Designing a nanobody against the helical surface of FliJ

The target, the flagellar protein FliJ from Tumebacillus, posed a problem of mixed chemistry. The site lay along helices, with glutamates, a lysine and polar amides close to leucines and exposed aromatic rings. A binder had to cover the nonpolar parts while supplying partners for the polar groups it shielded from water. All structures and binding effects described here were predicted by a model, and none is an experimental finding.

Target sequence: MSVRLESLHKITDLKNRLTQQANWQYTESLRNLETEREKLQNLLASHEEAVLELHNMTMEGVSAQELHGWMQFMLSQRSLIERQNHLIEGKRSECTEKRQEMTECYLEEQKWVKLKGRRLEEHQAWLNKLAQESLDEIAVTGYQRTKG

Starting nanobody sequence: EVQLQASGGGFVQPGGSLRLSCAASGYTLSGFNMGWFRQAPGKEREFVSAISAGPGRRTYYADSVKGRFTISRDNSKNTVYLQMNSLRAEDTATYYCAPADTSTHKVGRGLGGYWGQGTQVTVSS

Modelled complex:
């Protein structure tokens, strides 16, 4: 009985550590996703500034060569933004995978926590039975002394 | 892991010159407006200079450094530079590079806590 309880404690502790590890991995994946989203926001802001700058240049006059350079720059910005969006989608999928792994670890841990809880209740009930039998024995012995 | 690495600082006498460099691993700087910021002990971080990503290479400078500092970039080397001339005691600070919002002269988005250590510039006789 006590050996089985020690085994349940060890298993439950192991499952808890696995859940904690999965939670850390999920949290890290969320941080990585947020970092890549912040980079996208910077690229989008830089693109908006470039559009405004080009607009201003055309109102003031711009050479064909200057316009060509700006068009090439904006095409490269669009390429960077597109690549960043793909990276973000990959990080989003990673977050989904890590969340699922964390959920599976947590559910498994909960099964062992419940089993341990049942065994502790059974052990306490057994101890209470032994204590009641001891009290009954004392009462019977005391009763016989007074009768007797 | 992405970090912006500022380097080239040191100890220099007033009137001297230093050239700071900003490089990144895992981070392509060519699409970003980039800036230099500095922080002296006990003071808030302040804007020093910025350079736009576009082919116009628009540059911006804090009034305190105009005429003395020159920002530049070399996209083929994925690097941004700050040439500091006529250095003064007031320029003593830790210098950081970061994406910049060129309209507000503040740190741009996309930093995510990746400031790096910065590089120390000390100007003293």
């Amino acid at each position: 009985m006590s050996v089985r309880l020690e085994s349940l404690h060890k298993i439950t502790d192991l499952k808890n550590r696995l859940t904690q590890q999965a939670n850390w991995q999920y949290t890290e994946s969320l941080r990585n996703l947020e970092t890549e989203r912040e980079k996208l926001q910077n690229l989008l802001a830089s693109h908006e500034e470039a559009v405004l700058e080009l607009h201003n240049m055309t109102m003031e006059g711009v050479s064909a060569q200057e316009l060509h350079g700006w068009m090439q720059f904006m095409l490269s910005q669009r390429s960077l933004i597109e690549r960043q969006n793909h990276l973000i989608e990959g990080k989003r999928s990673e977050c989904t995978e890590k969340r699922q792994e964390m959920t599976e670890c947590y559910l498994e841990e909960q099964k062992w926590v419940k089993l341990k809880g049942r065994r502790l209740e059974e052990h306490q009930a057994w101890l209470n039975k032994l204590a009641q039998e001891s009290l009954d024995e004392i009462a019977v012995t005391g009763y016989q002394r007074t009768k007797g | 892991e992405v970090q912006l690495q500022a380097s080239g600082g040191g100890f220099v006498q007033p009137g001297g010159s230093l050239r700071l460099s900003c490089a990144a691993s895992g981070y392509t700087l060519s699409g970003f407006n980039m800036g230099w910021f500095r922080q002296a002990p006990g003071k808030e971080r302040e804007f020093v200079s910025a350079i736009s990503a576009g082919p116009g290479r628009r540059t911006y400078y804090a009034d305190s450094v105009k005429g003395r500092f020159t920002i530049s970039r070399d996209n083929s080397k994925n690097t941004v530079y700050l040439q500091m001339n006529s250095l003064r005691a007031e320029d003593t600070a830790t210098y950081y590079c970061a994406p910049a919002d060129t309209s507000t002269h503040k740190v741009g988005r996309g930093l995510g806590g990746y400031w790096g250590q910065g590089t120390q510039v000390t100007v003293s006789s």

Residues are numbered sequentially along each chain, without an antibody numbering scheme. In the starting model, the binder's CDR1 lay against target Lys39, Asn42, Leu43, Ser46 and Glu49. CDR2 met target Trp70 and Phe73, and its Arg58 formed a salt bridge with target Glu53. CDR3 reached target Thr35, Glu38, Gln41, Asn42 and Glu49. Each mutant was made from, and compared with, the best design up to that point, called the parent.

Mutating asparagine 33 to lysine in CDR1 and glycine 54 to glutamate in CDR2 was computed to be unfavorable. In the parent, Asn33 hydrogen-bonded to target Glu49, and Gly54 grazed target Trp70 and Phe73. The mutant could not be placed reliably. Lysine may have been too long for the polar contact, or glutamate poorly suited to its aromatic neighbors.

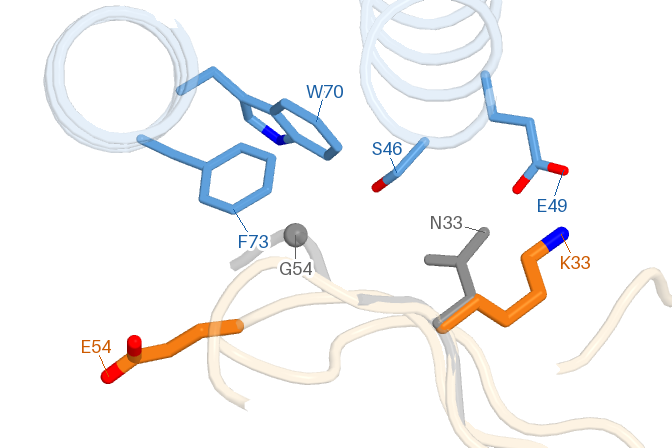
Asparagine 33 to lysine and glycine 54 to glutamate, laid onto the parent's pose near target Ser46, Glu49, Trp70 and Phe73, with old side chains gray, new ones orange and target residues blue. Each close-up shows one of several predicted models, with close polar atoms joined by dashes; the discussion ignores those that don't recur across predictions.

Predicted affinity decreased with glycine 54 to valine and proline 55 to leucine, both in CDR2. Pro55 had rested against target Trp70 and Phe73, and no dependable pose emerged for the mutant. Although nonpolar side chains usually suit aromatic surfaces, this pair may have disturbed a turn shaped by flexible glycine and rigid proline.

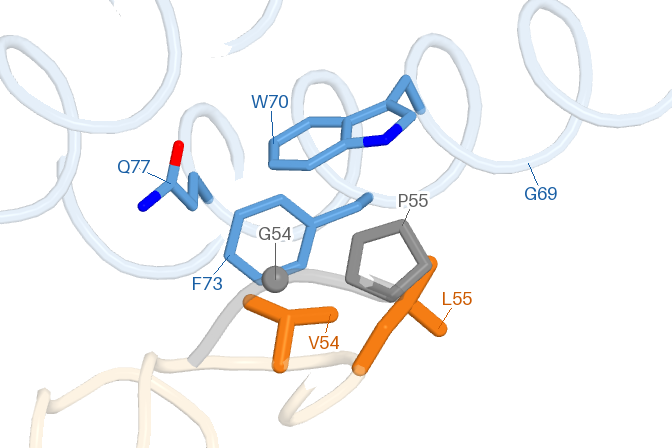
Glycine 54 to valine and proline 55 to leucine, laid onto the parent's pose beside target Gly69, Trp70, Phe73 and Gln77.

Aspartate 101 to asparagine, in CDR3, was predicted to be advantageous, and this mutant became the parent. The aspartate had no steady target contact, while the asparagine lightly touched target Glu49. Removing a negative charge near that glutamate plausibly eased repulsion. CDR1 also gained contacts: Thr28 met target Leu80, Asn33 met target Ser46, and the Gly31 backbone hydrogen-bonded to target Gln77.

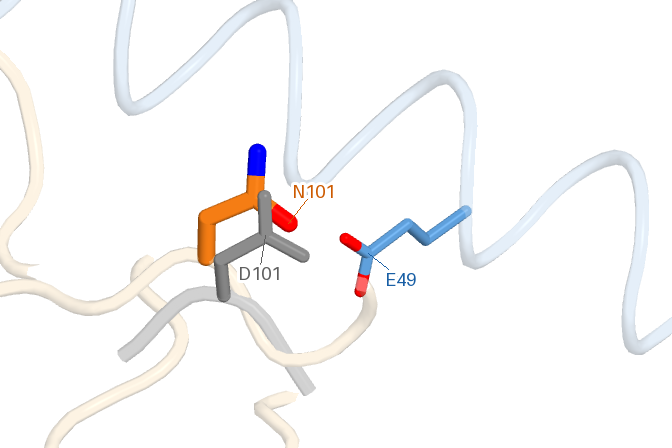
Aspartate 101 to asparagine, with target Glu49.

A mutant combining alanine 53 to glycine in CDR2 with tyrosine 114 to phenylalanine in CDR3 was expected to be a much weaker binder. Ala53 had lain against target Phe73, and Tyr114 against target Thr35. The mutations removed only a methyl and a hydroxyl, yet the pose became uncertain. Lost nonpolar contact or a looser CDR2 could have contributed, as could the missing hydroxyl.

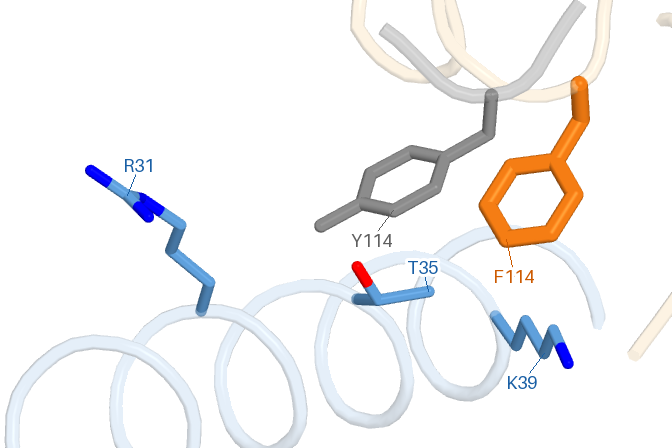
Tyrosine 114 to phenylalanine, with target Arg31, Thr35 and Lys39.

Predicted affinity increased with phenylalanine 32 to glutamine in CDR1 and histidine 105 to glycine in CDR3, and both were carried forward. Phe32 had leaned on target Asn42 and Leu43. Glutamine stayed against Asn42 and hydrogen-bonded to the backbone of both residues and to target Ser46, which a phenyl ring could not do. The Asn33 backbone replaced that of Gly31 as a partner for Ser46, and Asn101 settled against target Glu49 with a hydrogen bond. Position 105 had no steady contact in either form, but its share of the gain was not isolated.

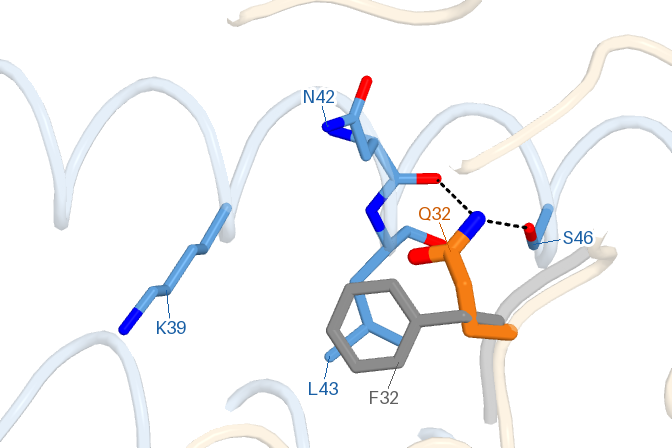
Phenylalanine 32 to glutamine, with target Lys39, Asn42, Leu43 and Ser46.

Threonine 102 to proline with glycine 108 to glutamine, both in CDR3, was expected to reduce affinity. Thr102 had hydrogen-bonded to target Glu49 through both backbone and side chain. Proline, lacking an amide hydrogen and a hydroxyl, only brushed it. Gln108 made fuller contact with target Asn42 than glycine had, but Gln32 lost its bonds to the target backbone and Thr28 left target Leu80. The lost hydrogen bonds probably outweighed the added packing.

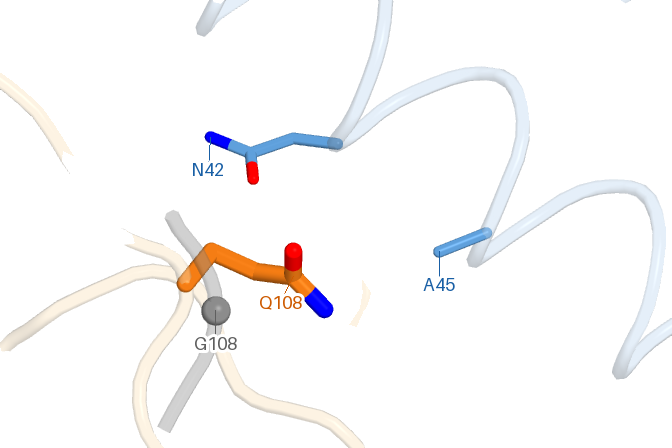
Glycine 108 to glutamine, with target Asn42 and Ala45.

Serine 103 to valine, in CDR3, was computed to be strongly unfavorable. Serine had skimmed target Glu49, whereas valine lay against target Leu52 and Asn56 in a shifted pose. Binder Asn33 and Ser52 now hydrogen-bonded to target Glu53, but CDR1 lost contacts with target Lys39, Gln77 and Leu80. The bulkier side chain seemed to find its new neighbors at the expense of the wider interface.

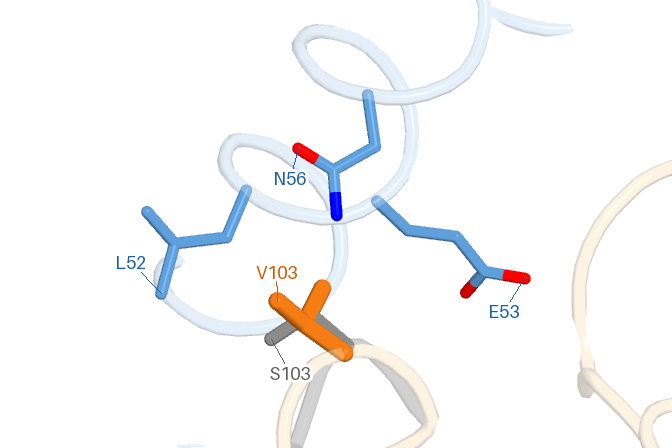
Serine 103 to valine, with the parent laid onto the new pose near target Leu52, Glu53 and Asn56.

Two CDR1 mutations, glycine 26 to tryptophan and glycine 31 to phenylalanine, sharply decreased predicted affinity. The glycine backbones had hydrogen-bonded to target Lys39 and Gln77, respectively. In place of those bonds, Trp26 lay against Lys39, and Phe31 against target Phe73, Ser76, Gln77 and Leu80. Binder Thr28, Asn33 and Tyr114 lost packing contacts, suggesting that the rings disturbed a close fit.

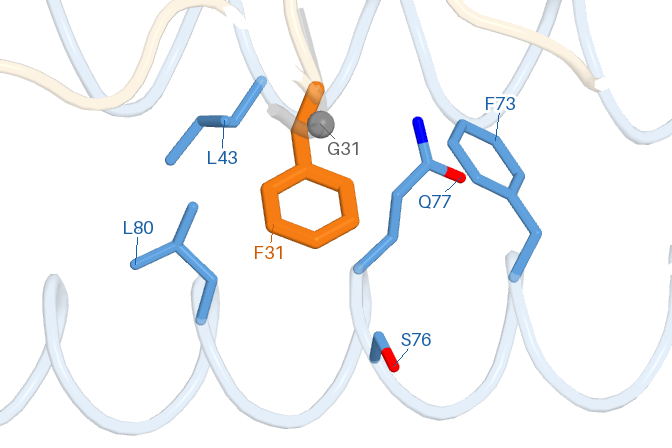
Glycine 31 to phenylalanine, with target Leu43, Phe73, Ser76, Gln77 and Leu80.

Tyrosine 27 to tryptophan with glutamine 32 to methionine, also in CDR1, was predicted to be tolerated, with little change, and the parent was retained. Tryptophan lay along target Lys39 as tyrosine had. Methionine gave up glutamine's hydrogen bonds but fitted against target Lys39, Asn42 and Leu43, while Asn101 lost its packing against target Glu49. Nonpolar contact may have compensated for the missing bonds.

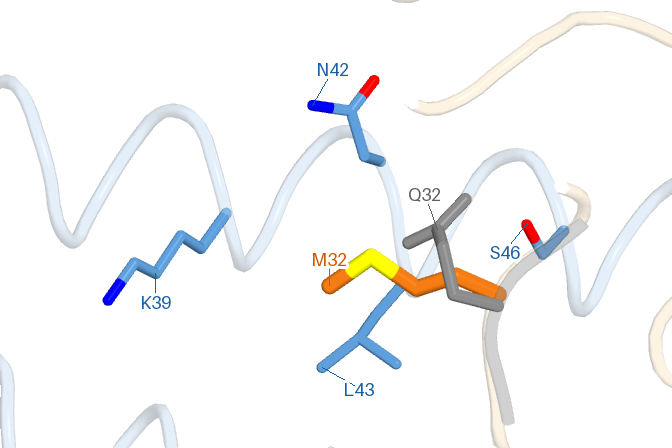
Glutamine 32 to methionine, with target Lys39, Asn42, Leu43 and Ser46.

Changing asparagine 33 to leucine in CDR1 and serine 52 to asparagine in CDR2 was predicted to be severely damaging. Asn33 had engaged target Ser46 and Glu49, while Ser52 sat at the edge of target Glu53. The model found no trustworthy placement. Leucine could not replace the side-chain bond to Glu49, and together with the lysine mutant this suggested a need for a short polar residue at 33, though neither mutation was tested alone.

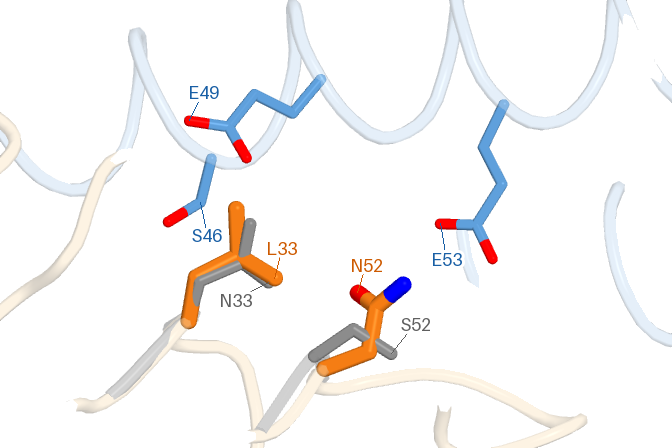
Asparagine 33 to leucine and serine 52 to asparagine, laid onto the parent's pose near target Ser46, Glu49 and Glu53.

With serine 103 to asparagine, in CDR3, predicted affinity decreased steeply. Asparagine pressed closer to target Glu49 than serine had and gained a backbone hydrogen bond to it, while binder Arg109 lost its backbone bond to target Asn42. This exchange hardly explained so large a drop. Since valine also fared badly, small size may have mattered more than polarity here.

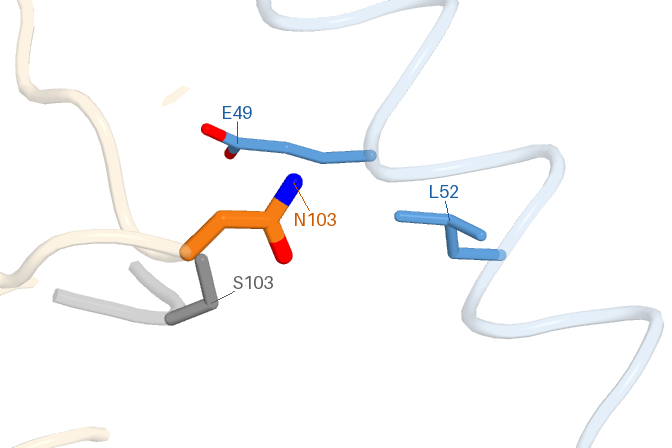
Serine 103 to asparagine, with target Glu49 and Leu52.

Glycine 31 to asparagine in CDR1, paired with glycine 110 to aspartate in CDR3, was expected to reduce affinity greatly. Asn31 traded the backbone bond to target Gln77 for one to target Ser46, bonded to target Ser76, and lay against Gln77 and Leu80. As in the Phe31 mutant, binder Thr28 left target Leu80 and Tyr114 left target Lys39. Asp110 remained as marginal to target Glu38 as glycine, although binder Leu111 and Gly112 gained contacts there. Crowding at 31 or charge repulsion at 110 could have been responsible.

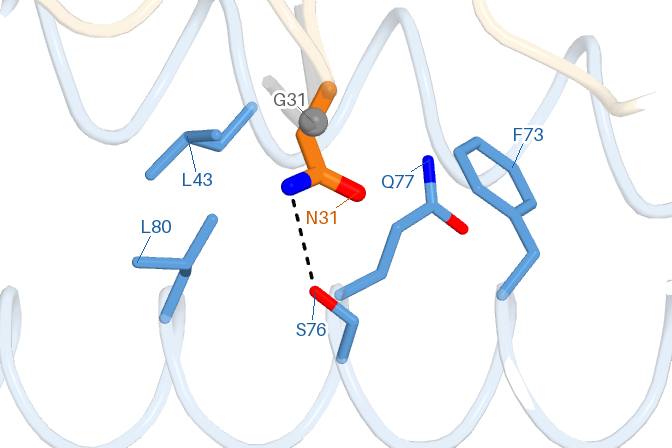
Glycine 31 to asparagine, with target Leu43, Phe73, Ser76, Gln77 and Leu80.

The CDR2 mutant with proline 55 to serine and glycine 56 to aspartate was expected to be a far weaker binder. Pro55 had covered target Trp70 and Phe73, with Gly56 just reaching Trp70. No reliable pose was obtained. Polar side chains presumably suited these rings poorly, and the turn may also have changed shape.

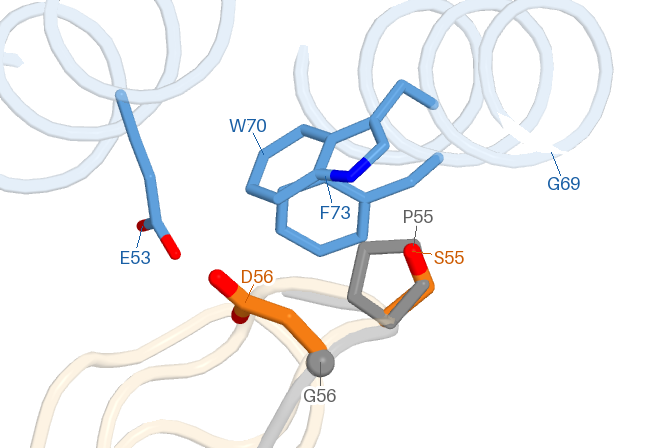
Proline 55 to serine and glycine 56 to aspartate, laid onto the parent's pose near target Glu53, Gly69, Trp70 and Phe73.

Proline 55 to tryptophan, made alone, was computed to be highly unfavorable. The CDR2 contact with target Trp70 and Phe73 gave way to an unresolved pose. With mutants carrying leucine, serine and tryptophan all falling short, proline's compact ring and backbone constraint appeared more important than hydrophobicity alone.

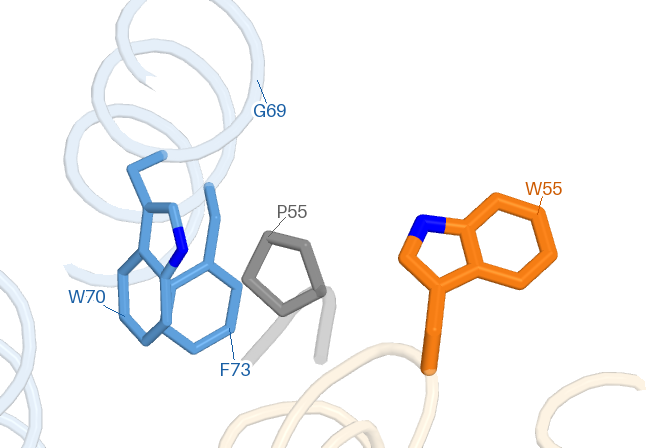
Proline 55 to tryptophan, laid onto the parent's pose beside target Gly69, Trp70 and Phe73.

Glutamine 32 to tyrosine in CDR1 with glycine 110 to alanine in CDR3 was expected to enhance affinity, and both entered the parent. Tyrosine replaced glutamine's hydrogen bonds with one to the backbone of target Lys39 and lay against target Asn42 and Leu43, apparently combining phenylalanine's packing with a polar tip. Alanine made firmer contact with target Glu38 than glycine had. Either mutation could have supplied the gain, which came even though Asn101 lost its contacts with target Glu49 and Tyr114 left target Lys39.

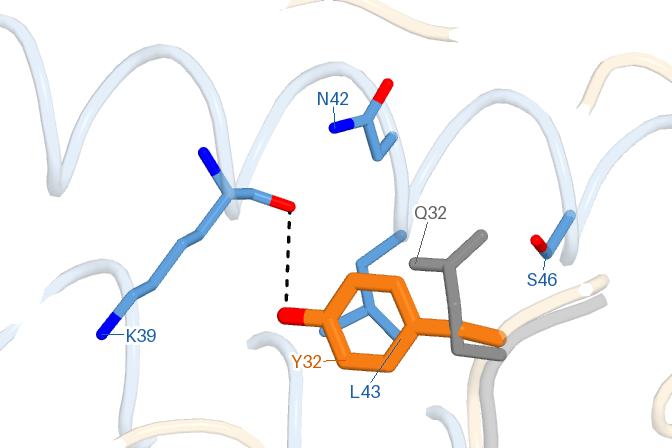
Glutamine 32 to tyrosine, with target Lys39, Asn42, Leu43 and Ser46.

Serine 52 to aspartate in CDR2 with arginine 109 to proline in CDR3 was predicted to be very damaging. Where serine had grazed target Glu53, aspartate put a negative charge near target Glu49. Arg109 had lain along target Glu38 and Gln41 and made a backbone bond to target Asn42, and proline kept none of this. Binder Asn33 also lost target Ser46. Repulsion and lost contacts probably both contributed, despite closer packing of Ser103 against Glu49.

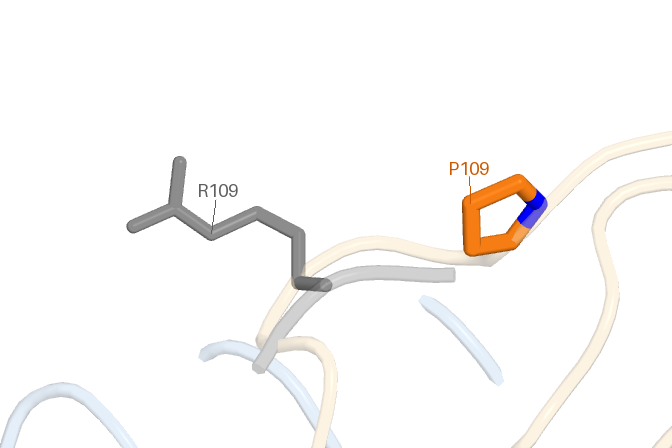
Arginine 109 to proline, with the parent laid onto the new pose and no target residue near enough to draw.

Alanine 110 to threonine, in CDR3, left predicted affinity essentially unchanged, so alanine stayed. Threonine touched target Glu38 only lightly, and binder Tyr114 lost contact with target Thr35. Neither packing contact therefore seemed critical.

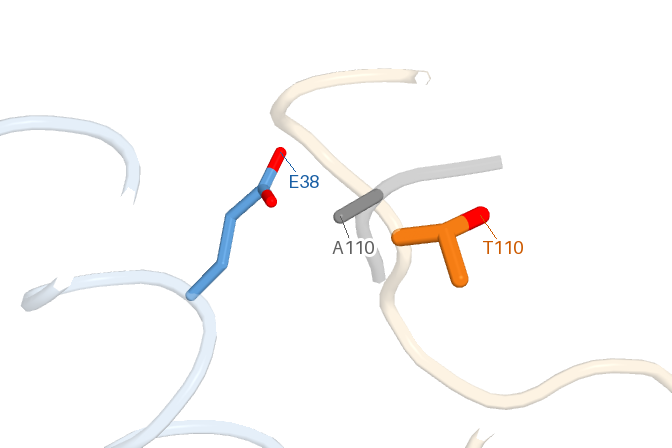
Alanine 110 to threonine, with target Glu38.

Predicted affinity decreased greatly with glycine 54 to methionine in CDR2 and threonine 102 to asparagine in CDR3. Methionine spread across target Glu49, Ala50, Glu53, Trp70 and Phe73, far beyond glycine's reach, but Asn102 lost threonine's hydrogen bonds to Glu49. CDR3 gained contacts elsewhere, while binder Gly31 lost its bond to target Gln77 and Asn33 its hold on target Ser46. As in the Pro102 mutant, extra packing apparently could not make up for a disrupted polar network.

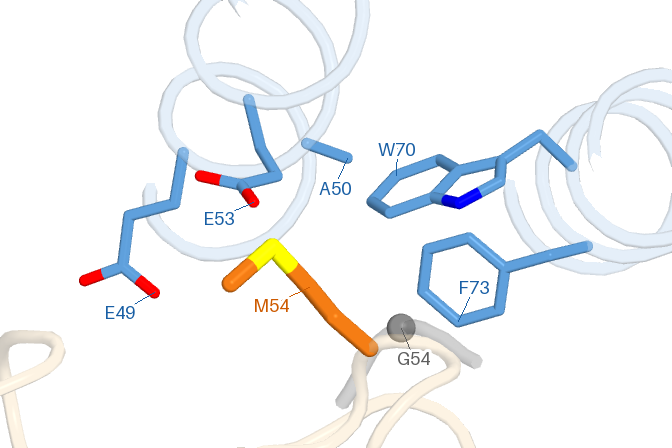
Glycine 54 to methionine, with target Glu49, Ala50, Glu53, Trp70 and Phe73.

The best design overall carried phenylalanine 32 to tyrosine, aspartate 101 to asparagine, histidine 105 to glycine and glycine 110 to alanine. It was expected to be a much stronger binder than the starting nanobody, although its modelled interface was only moderately confident.

Best design sequence: EVQLQASGGGFVQPGGSLRLSCAASGYTLSGYNMGWFRQAPGKEREFVSAISAGPGRRTYYADSVKGRFTISRDNSKNTVYLQMNSLRAEDTATYYCAPANTSTGKVGRALGGYWGQGTQVTVSS

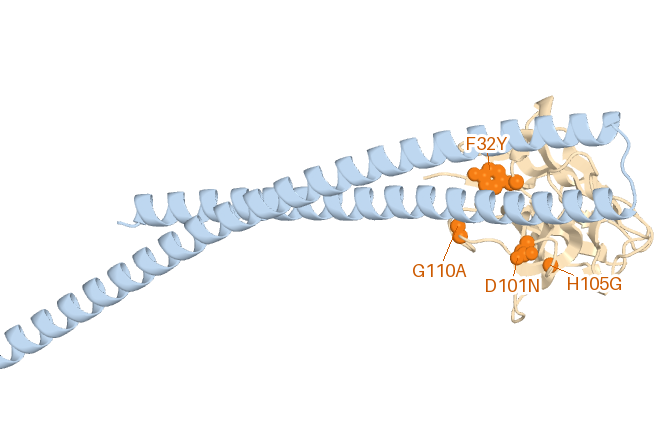
The whole final complex, with the target pale blue, the binder pale orange and side chains that differ from the start as orange spheres.

The predictions favored short polar partners for target Glu49, supplied by binder Asn33 and Thr102, with neutral asparagine preferred to aspartate at 101. At target Trp70 and Phe73 they favored a compact CDR2 built around Ala53, Gly54 and Pro55, with Arg58 paired to target Glu53. Along target Lys39, Asn42 and Leu43, the best designs had an aromatic residue at binder position 27 and a sizable side chain at 32, where tyrosine offered both packing and a hydrogen bond. Binder Arg109 covered target Glu38 and Gln41, while position 110 accepted alanine or threonine.

The predictions argued against adding acidic residues near the target's glutamates, replacing Pro55 or enlarging Ser103. They also favored keeping binder glycines 26, 31 and 54, though those were changed only in pairs. Larger side chains often made new contacts of their own, but the predictions generally favored preserving the existing fit of CDR1 and the hydrogen bonds to target Ser46, Glu49 and Gln77.